The target is a bacterial superoxide dismutase: MSYTLPSLPYAYDALEPHFDKQTMEIHHTKHHQTYVNNANAALESLPEFANLPVEELITKLDQLPADKKTVLRNNAGGHANHSLFWKGLKKRHHPAG

Our starting minibinder is: MEIELLEKTETKTALNVKFKVKKGDKELEAKLIRDYKEKVFTIYPGGKYVEQPYDDEVNPKLDLLIFLYGFLKRNGLDVDVFDLVEFIMKL

Every structure and every effect on binding here is a computed prediction, not a measurement.

The first trial makes two swaps in the binder, E51P and D63T. Glu51 forms a salt bridge with the target's Arg73, and Asp63 hydrogen-bonds to its His27. Basically, the pair pushes predicted binding nowhere, so the start remains our incumbent, the design to beat. Proline rests against that arginine, while threonine only grazes the histidine. New contacts elsewhere may offset the lost bonds.

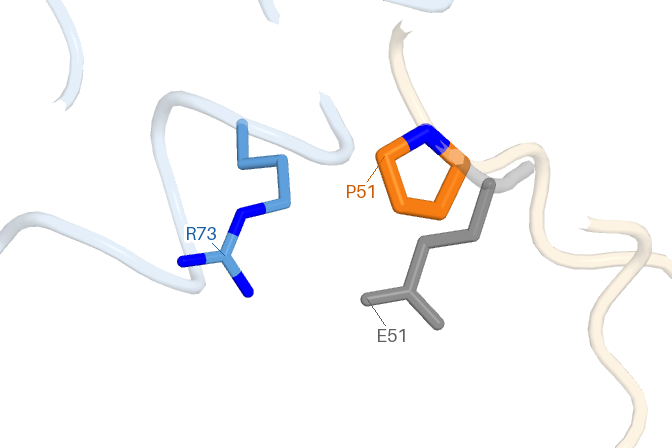
E51P beside target Arg73, with the old side chain gray, the new one orange and target residues blue. Throughout, dashed lines are the polar contacts of just the one model drawn; the discussion ignores those that don't recur across predictions.

Next come L62D and I66V. Leu62 touches target Phe19, Met24 and His27; Ile66 touches target Asn81, His82 and Phe85. These swaps leave the modelled hold looser than the incumbent's. Valine keeps its partners, but aspartate retains only the histidine, so I suspect the cost lies in putting charge into a greasy patch.

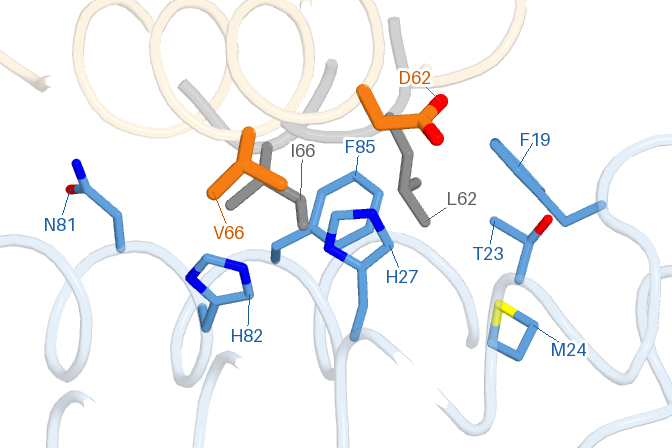
L62D and I66V with target Phe19, Met24, His27 and Phe85.

Now take Y49L and M89Q. Tyr49 just brushes target Arg73, and Met89 lies against target His18 and Phe19. Following these swaps, the target is predicted to be bound better, and both carry forward. Leucine settles onto target Ile58 and Gly77, while glutamine hydrogen-bonds to the backbone of target His18. Either could supply the gain.

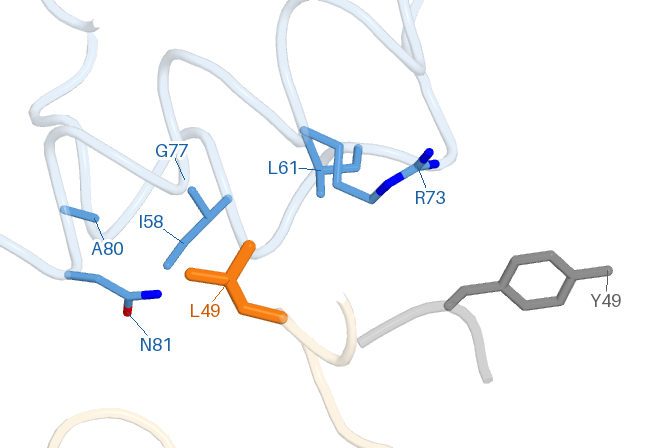
Y49L near target Ile58 and Gly77, with the old binder laid onto the new pose.

The fourth trial is R74E, in the binder's first helix. Arg74 pairs with target Glu55, hydrogen-bonds to target Asn81 and leans on target Ile58 and Leu84. Basically, R74E pushes predicted binding sharply downward. Glutamate finds no lasting contact, probably because it is shorter and is repelled by the acid that attracted arginine.

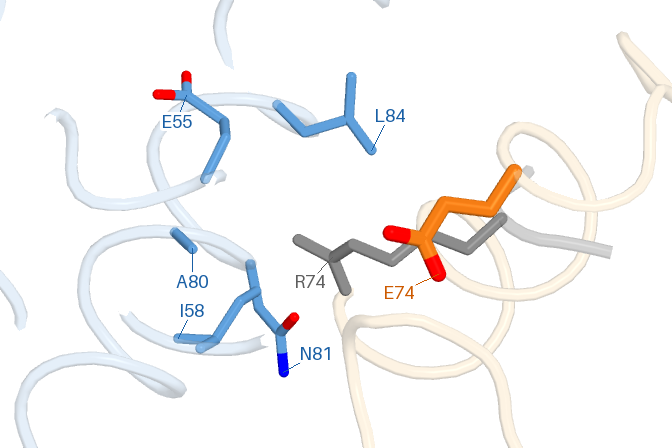
R74E with target Glu55, Ile58, Asn81 and Leu84.

What about L65Y with F82E? Leu65 sits on target Phe19 and Phe85, and Phe82 on target Leu15 and Arg92. The pair leaves the computed hold looser than the incumbent's. Tyrosine keeps both aromatic partners, but glutamate merely skims target His18. Losing the ring at binder position 82 seems the likelier cause.

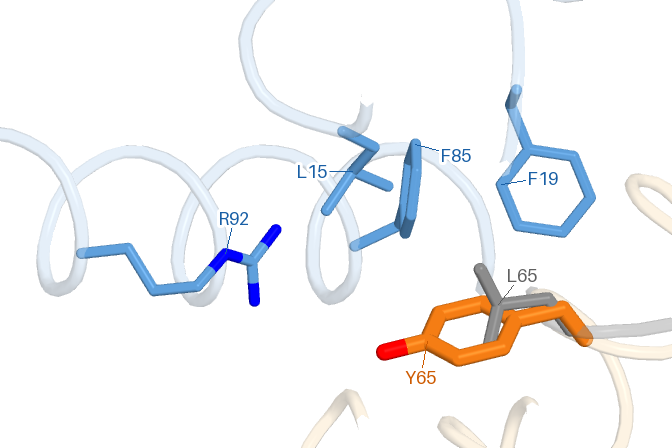
L65Y with target Phe19 and Phe85.

The sixth trial combines K48N, L62F and F82Y. Lys48 touches target Thr59, while Leu62 and Phe82 have the partners we just met. Following these swaps, we expect the target to be bound better, and this becomes the incumbent. Asparagine meets target Ile58. Phenylalanine keeps leucine's partners and adds target Thr23, Phe85 and Trp86. Tyrosine touches target His18, Phe19 and Arg92 and bonds to the backbone of target Lys90. A better-filled pocket at binder position 62 is a plausible explanation, though no swap is isolated.

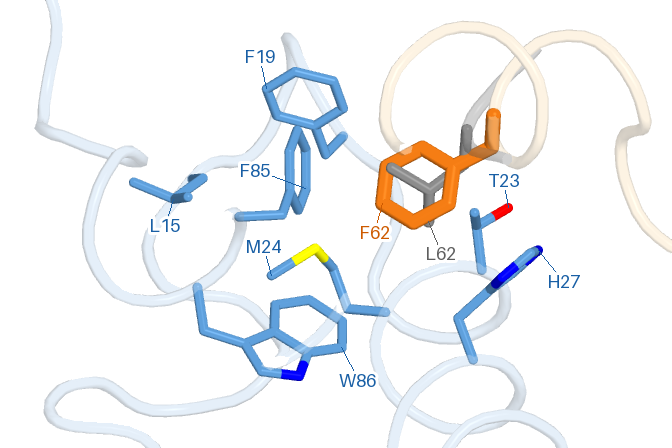
L62F among target Phe19, Thr23, Met24, His27, Phe85 and Trp86.

Now consider L49A alone, where the loop's leucine covers target Ile58 and Gly77. Basically, this pushes modelled binding downward. Alanine makes no stable contact, and neighbouring binder Asn48 also loses target Ile58. A methyl group is apparently too short to reach this surface.

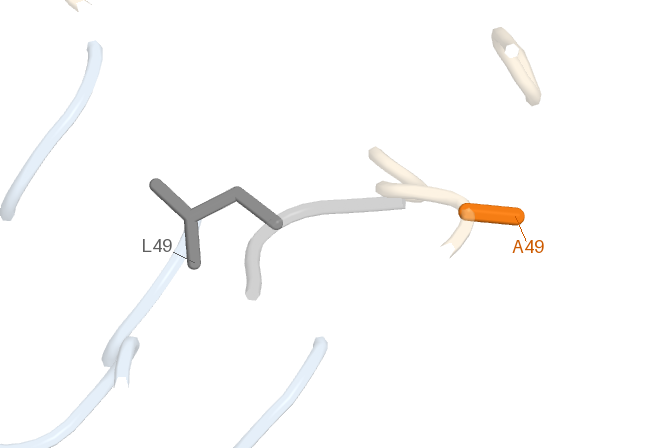
L49A, with the old binder laid onto the new pose.

The eighth trial brings L49N, Y69L and R74Y. Leu49 sits as before, Tyr69 spans target Leu84, Phe85 and Gly88, and Arg74 engages target Glu55, Ile58 and Asn81. Together they leave the predicted hold far looser than the incumbent's. Asparagine shifts to target Asn81, the new leucine keeps only target Phe85, and the new tyrosine has no steady partner. The missing arginine probably matters, but all three sites give something up.

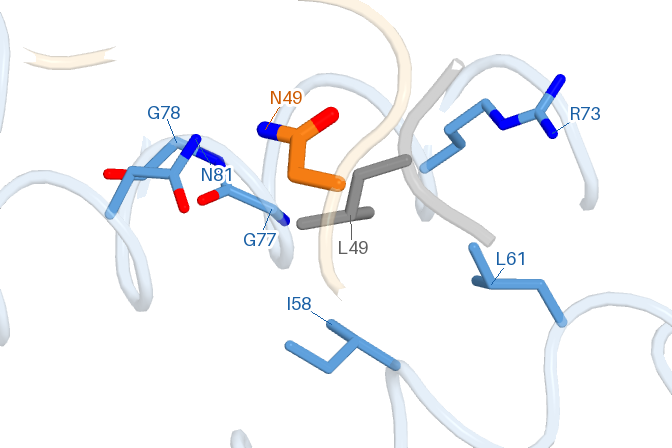
L49N with target Ile58, Gly77 and Asn81.

Next is V58D, at a loop valine resting on target Ile26. Following this swap, the target is predicted to be bound better, so we keep it. Aspartate preserves that contact, forms a salt bridge with target Lys30 and hydrogen-bonds to target His31, while its backbone bonds to target His27. Binder Asp55 gives up its own bond to target His31. An acid seems well matched to this cluster of positive charge and hydrogen-bond donors.

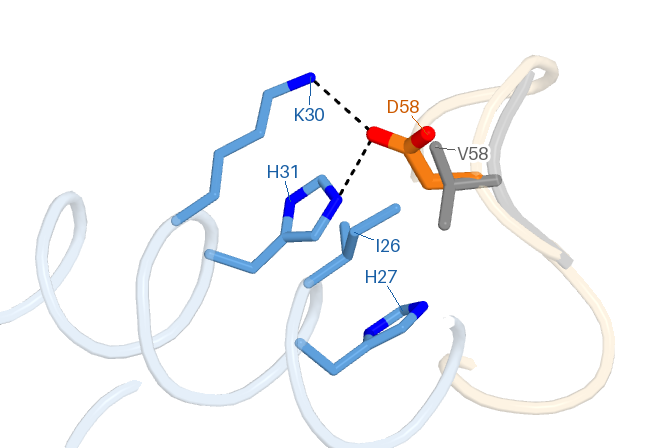
V58D with target Ile26, His27, Lys30 and His31.

The tenth trial has N59H, F62I and R74N. Asn59 hydrogen-bonds to target Thr23, Phe62 fills its pocket, and Arg74 holds target Glu55 and Asn81. Basically, the trio pushes computed binding steeply downward. Histidine keeps the hydrogen bond, but isoleucine misses target Phe85 and Trp86, and asparagine only grazes target Leu84. Both shortened side chains probably contribute.

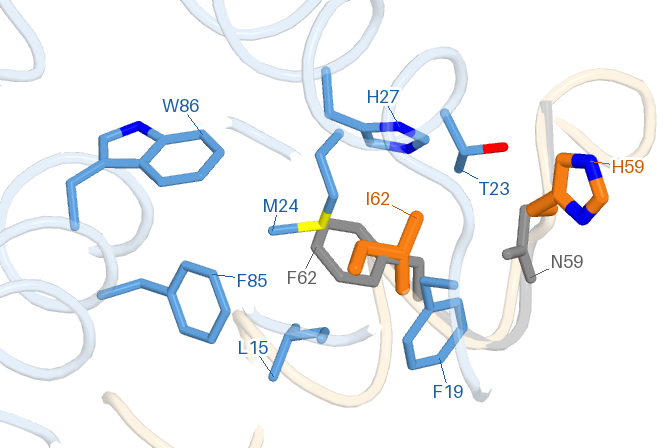
F62I and N59H with target Phe19, Thr23, Phe85 and Trp86.

Then come Q52K and V81E. Gln52 hydrogen-bonds to target Asn81, and Val81 nestles against target Phe19, Phe85 and Leu89. These swaps leave the modelled hold looser than the incumbent's. Lysine bonds to target Tyr35 instead, and glutamate to the backbone of target Leu89, while binder Asp58 loses its salt bridge and backbone bond. That disturbance, or a charge among hydrophobic neighbours, may outweigh the new bonds.

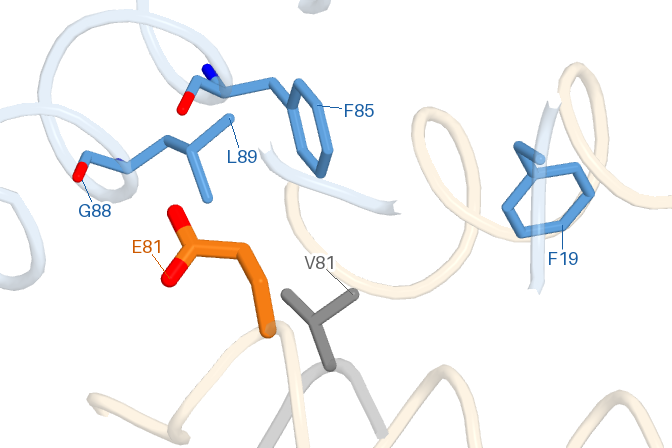
V81E with target Phe19, Phe85, Gly88 and Leu89.

The twelfth trial pairs N59S with D78N, both in loops. Asn59 bonds to target Thr23; Asp78 has no regular partner. Following these swaps, we expect the target to be bound about as well as by the incumbent, which stays. Serine scarcely reaches target Thr23 and His27, and the new asparagine remains unengaged. The lost hydrogen bond appears to be worth little.

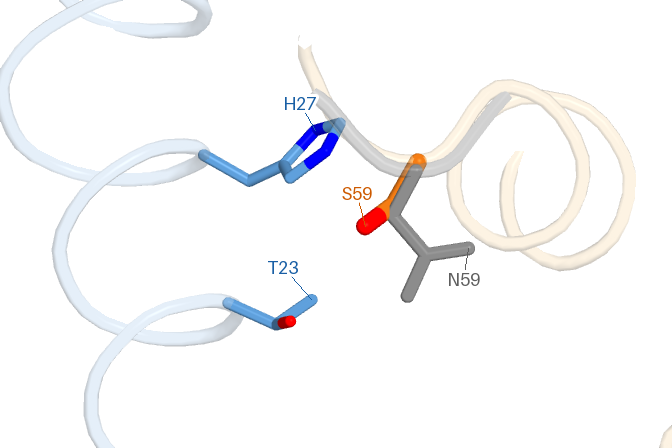
N59S with target Thr23 and His27.

Now we have D56P, D80E and Y82F. Neither aspartate makes steady contact, and Tyr82 lies on target His18, Phe19 and Arg92. Basically, these swaps push predicted binding upward, and all three carry forward. Glutamate forms a salt bridge with target Arg92, perhaps thanks to its extra length, and phenylalanine adds target Leu89. Proline might stiffen its loop, but it has no contacts that would explain a gain.

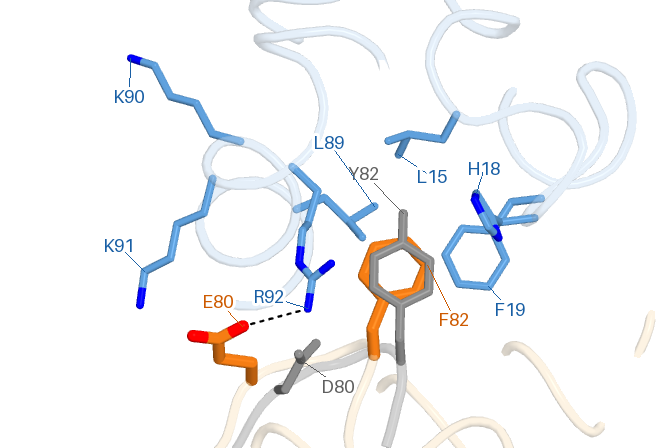
Y82F and D80E with target His18, Phe19, Leu89 and Arg92.

The fourteenth trial, D58V with F62L, restores two starting residues. Asp58 engages target Ile26, His27, Lys30 and His31, and Phe62 reaches target Trp86. The pair leaves the computed hold looser than the incumbent's. Valine still touches target Ile26 and His31 but lacks the polar bonds, and leucine falls short of the tryptophan. Both losses plausibly count.

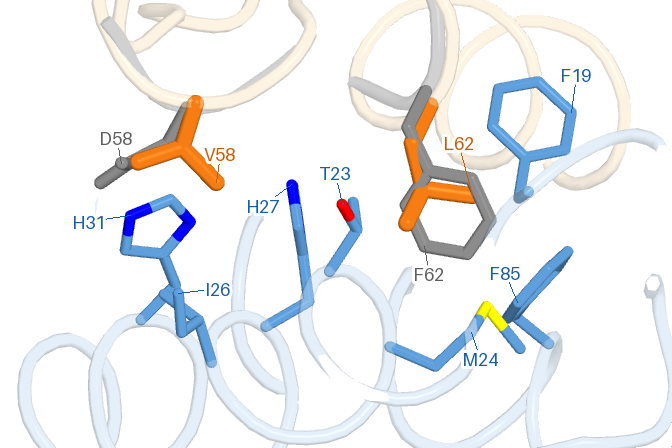
F62L and D58V with target Phe19, Ile26, His27 and His31.

Consider N48D, F62I and V81P. Asn48 now only brushes the surface around target Ile58, Phe62 occupies its pocket, and Val81 touches target Phe85, Gly88 and Leu89. Following these swaps, the target is predicted to be bound worse than by the incumbent. Aspartate rests on target Ile58 and proline keeps valine's partners, while isoleucine again misses target Phe85 and Trp86. An underfilled pocket is my leading suspect.

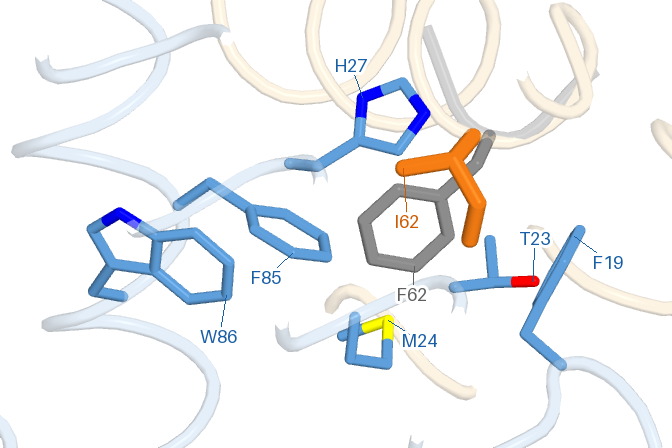
F62I with target Phe19, Met24, Phe85 and Trp86.

The next trial combines F62Y, K73D and E80F. Phe62 reaches target Phe85 and Trp86, Lys73 sits near the like charge of target Lys91, and Glu80 pairs with target Arg92. Basically, the combination pushes modelled binding far downward. Tyrosine gains target Leu15 but loses those two aromatic partners, aspartate touches target Leu84, and phenylalanine replaces the salt bridge with simple packing. The pocket may tolerate a hydroxyl poorly, though we can't separate the effects.

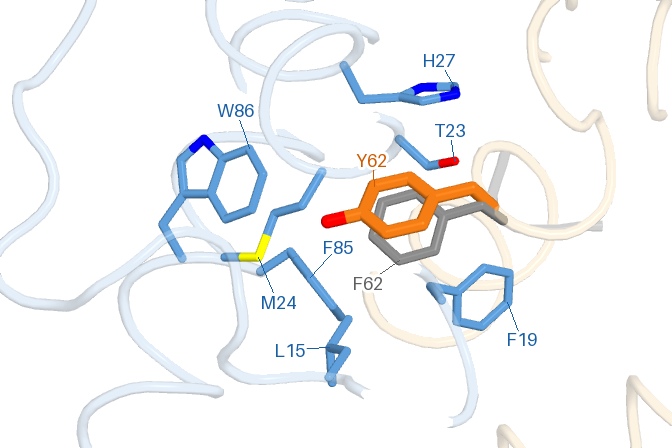
F62Y with target Leu15, Phe19, Phe85 and Trp86.

Now take E51S, N59D and F82Y. Glu51 engages target Arg73 and Asn74, Asn59 bonds to target Thr23, and Phe82 touches target His18, Phe19, Leu89 and Arg92. These swaps leave the predicted hold about as it was, and the incumbent stays. Serine hardly reaches glutamate's partners, aspartate keeps the threonine bond, and tyrosine trades target Arg92 for target His93 and a bond to the backbone of target Lys90. Once again, the salt bridge from binder Glu51 looks dispensable.

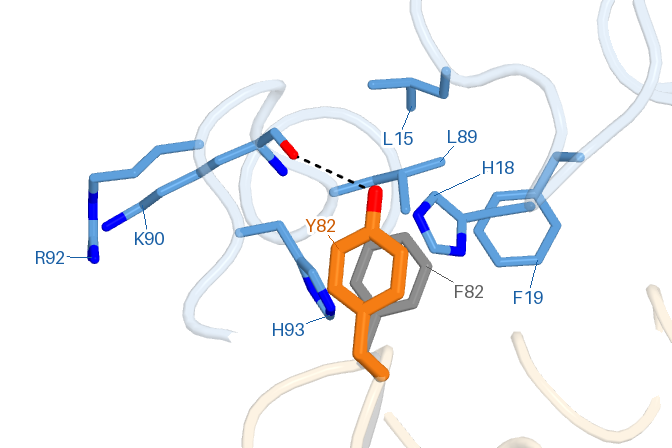
F82Y with target His18, Phe19, Lys90, Arg92 and His93.

So the best design comes from the thirteenth trial and carries K48N, Y49L, D56P, V58D, L62F, D80E and M89Q. It is predicted to bind far better than the start, with a confidently modelled interface. Here is its sequence: MEIELLEKTETKTALNVKFKVKKGDKELEAKLIRDYKEKVFTIYPGGNLVEQPYDPEDNPKFDLLIFLYGFLKRNGLDVEVFDLVEFIQKL

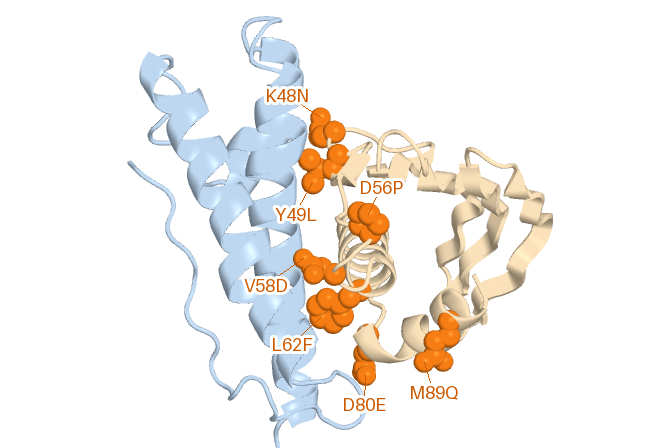
The final complex, with the target pale blue, the binder pale orange and side chains that differ from the start as orange spheres.

What does this target want? Single swaps give the clearest evidence: the predictions favor arginine at binder position 74, facing target Glu55 and Asn81; leucine at 49, covering target Ile58 and Gly77; and aspartate at 58, beside target Lys30 and His31. Combined swaps point to phenylalanine at binder position 62, reaching target Phe85 and Trp86, along with an aromatic ring at 82, valine at 81, and glutamate at 80 for target Arg92. Binder positions 51 and 59 appear forgiving.

The predictions argue against replacing the binder's Arg74 or trimming its Leu49 and, less directly, against smaller or more polar side chains at 62 and acids at 81 or 82.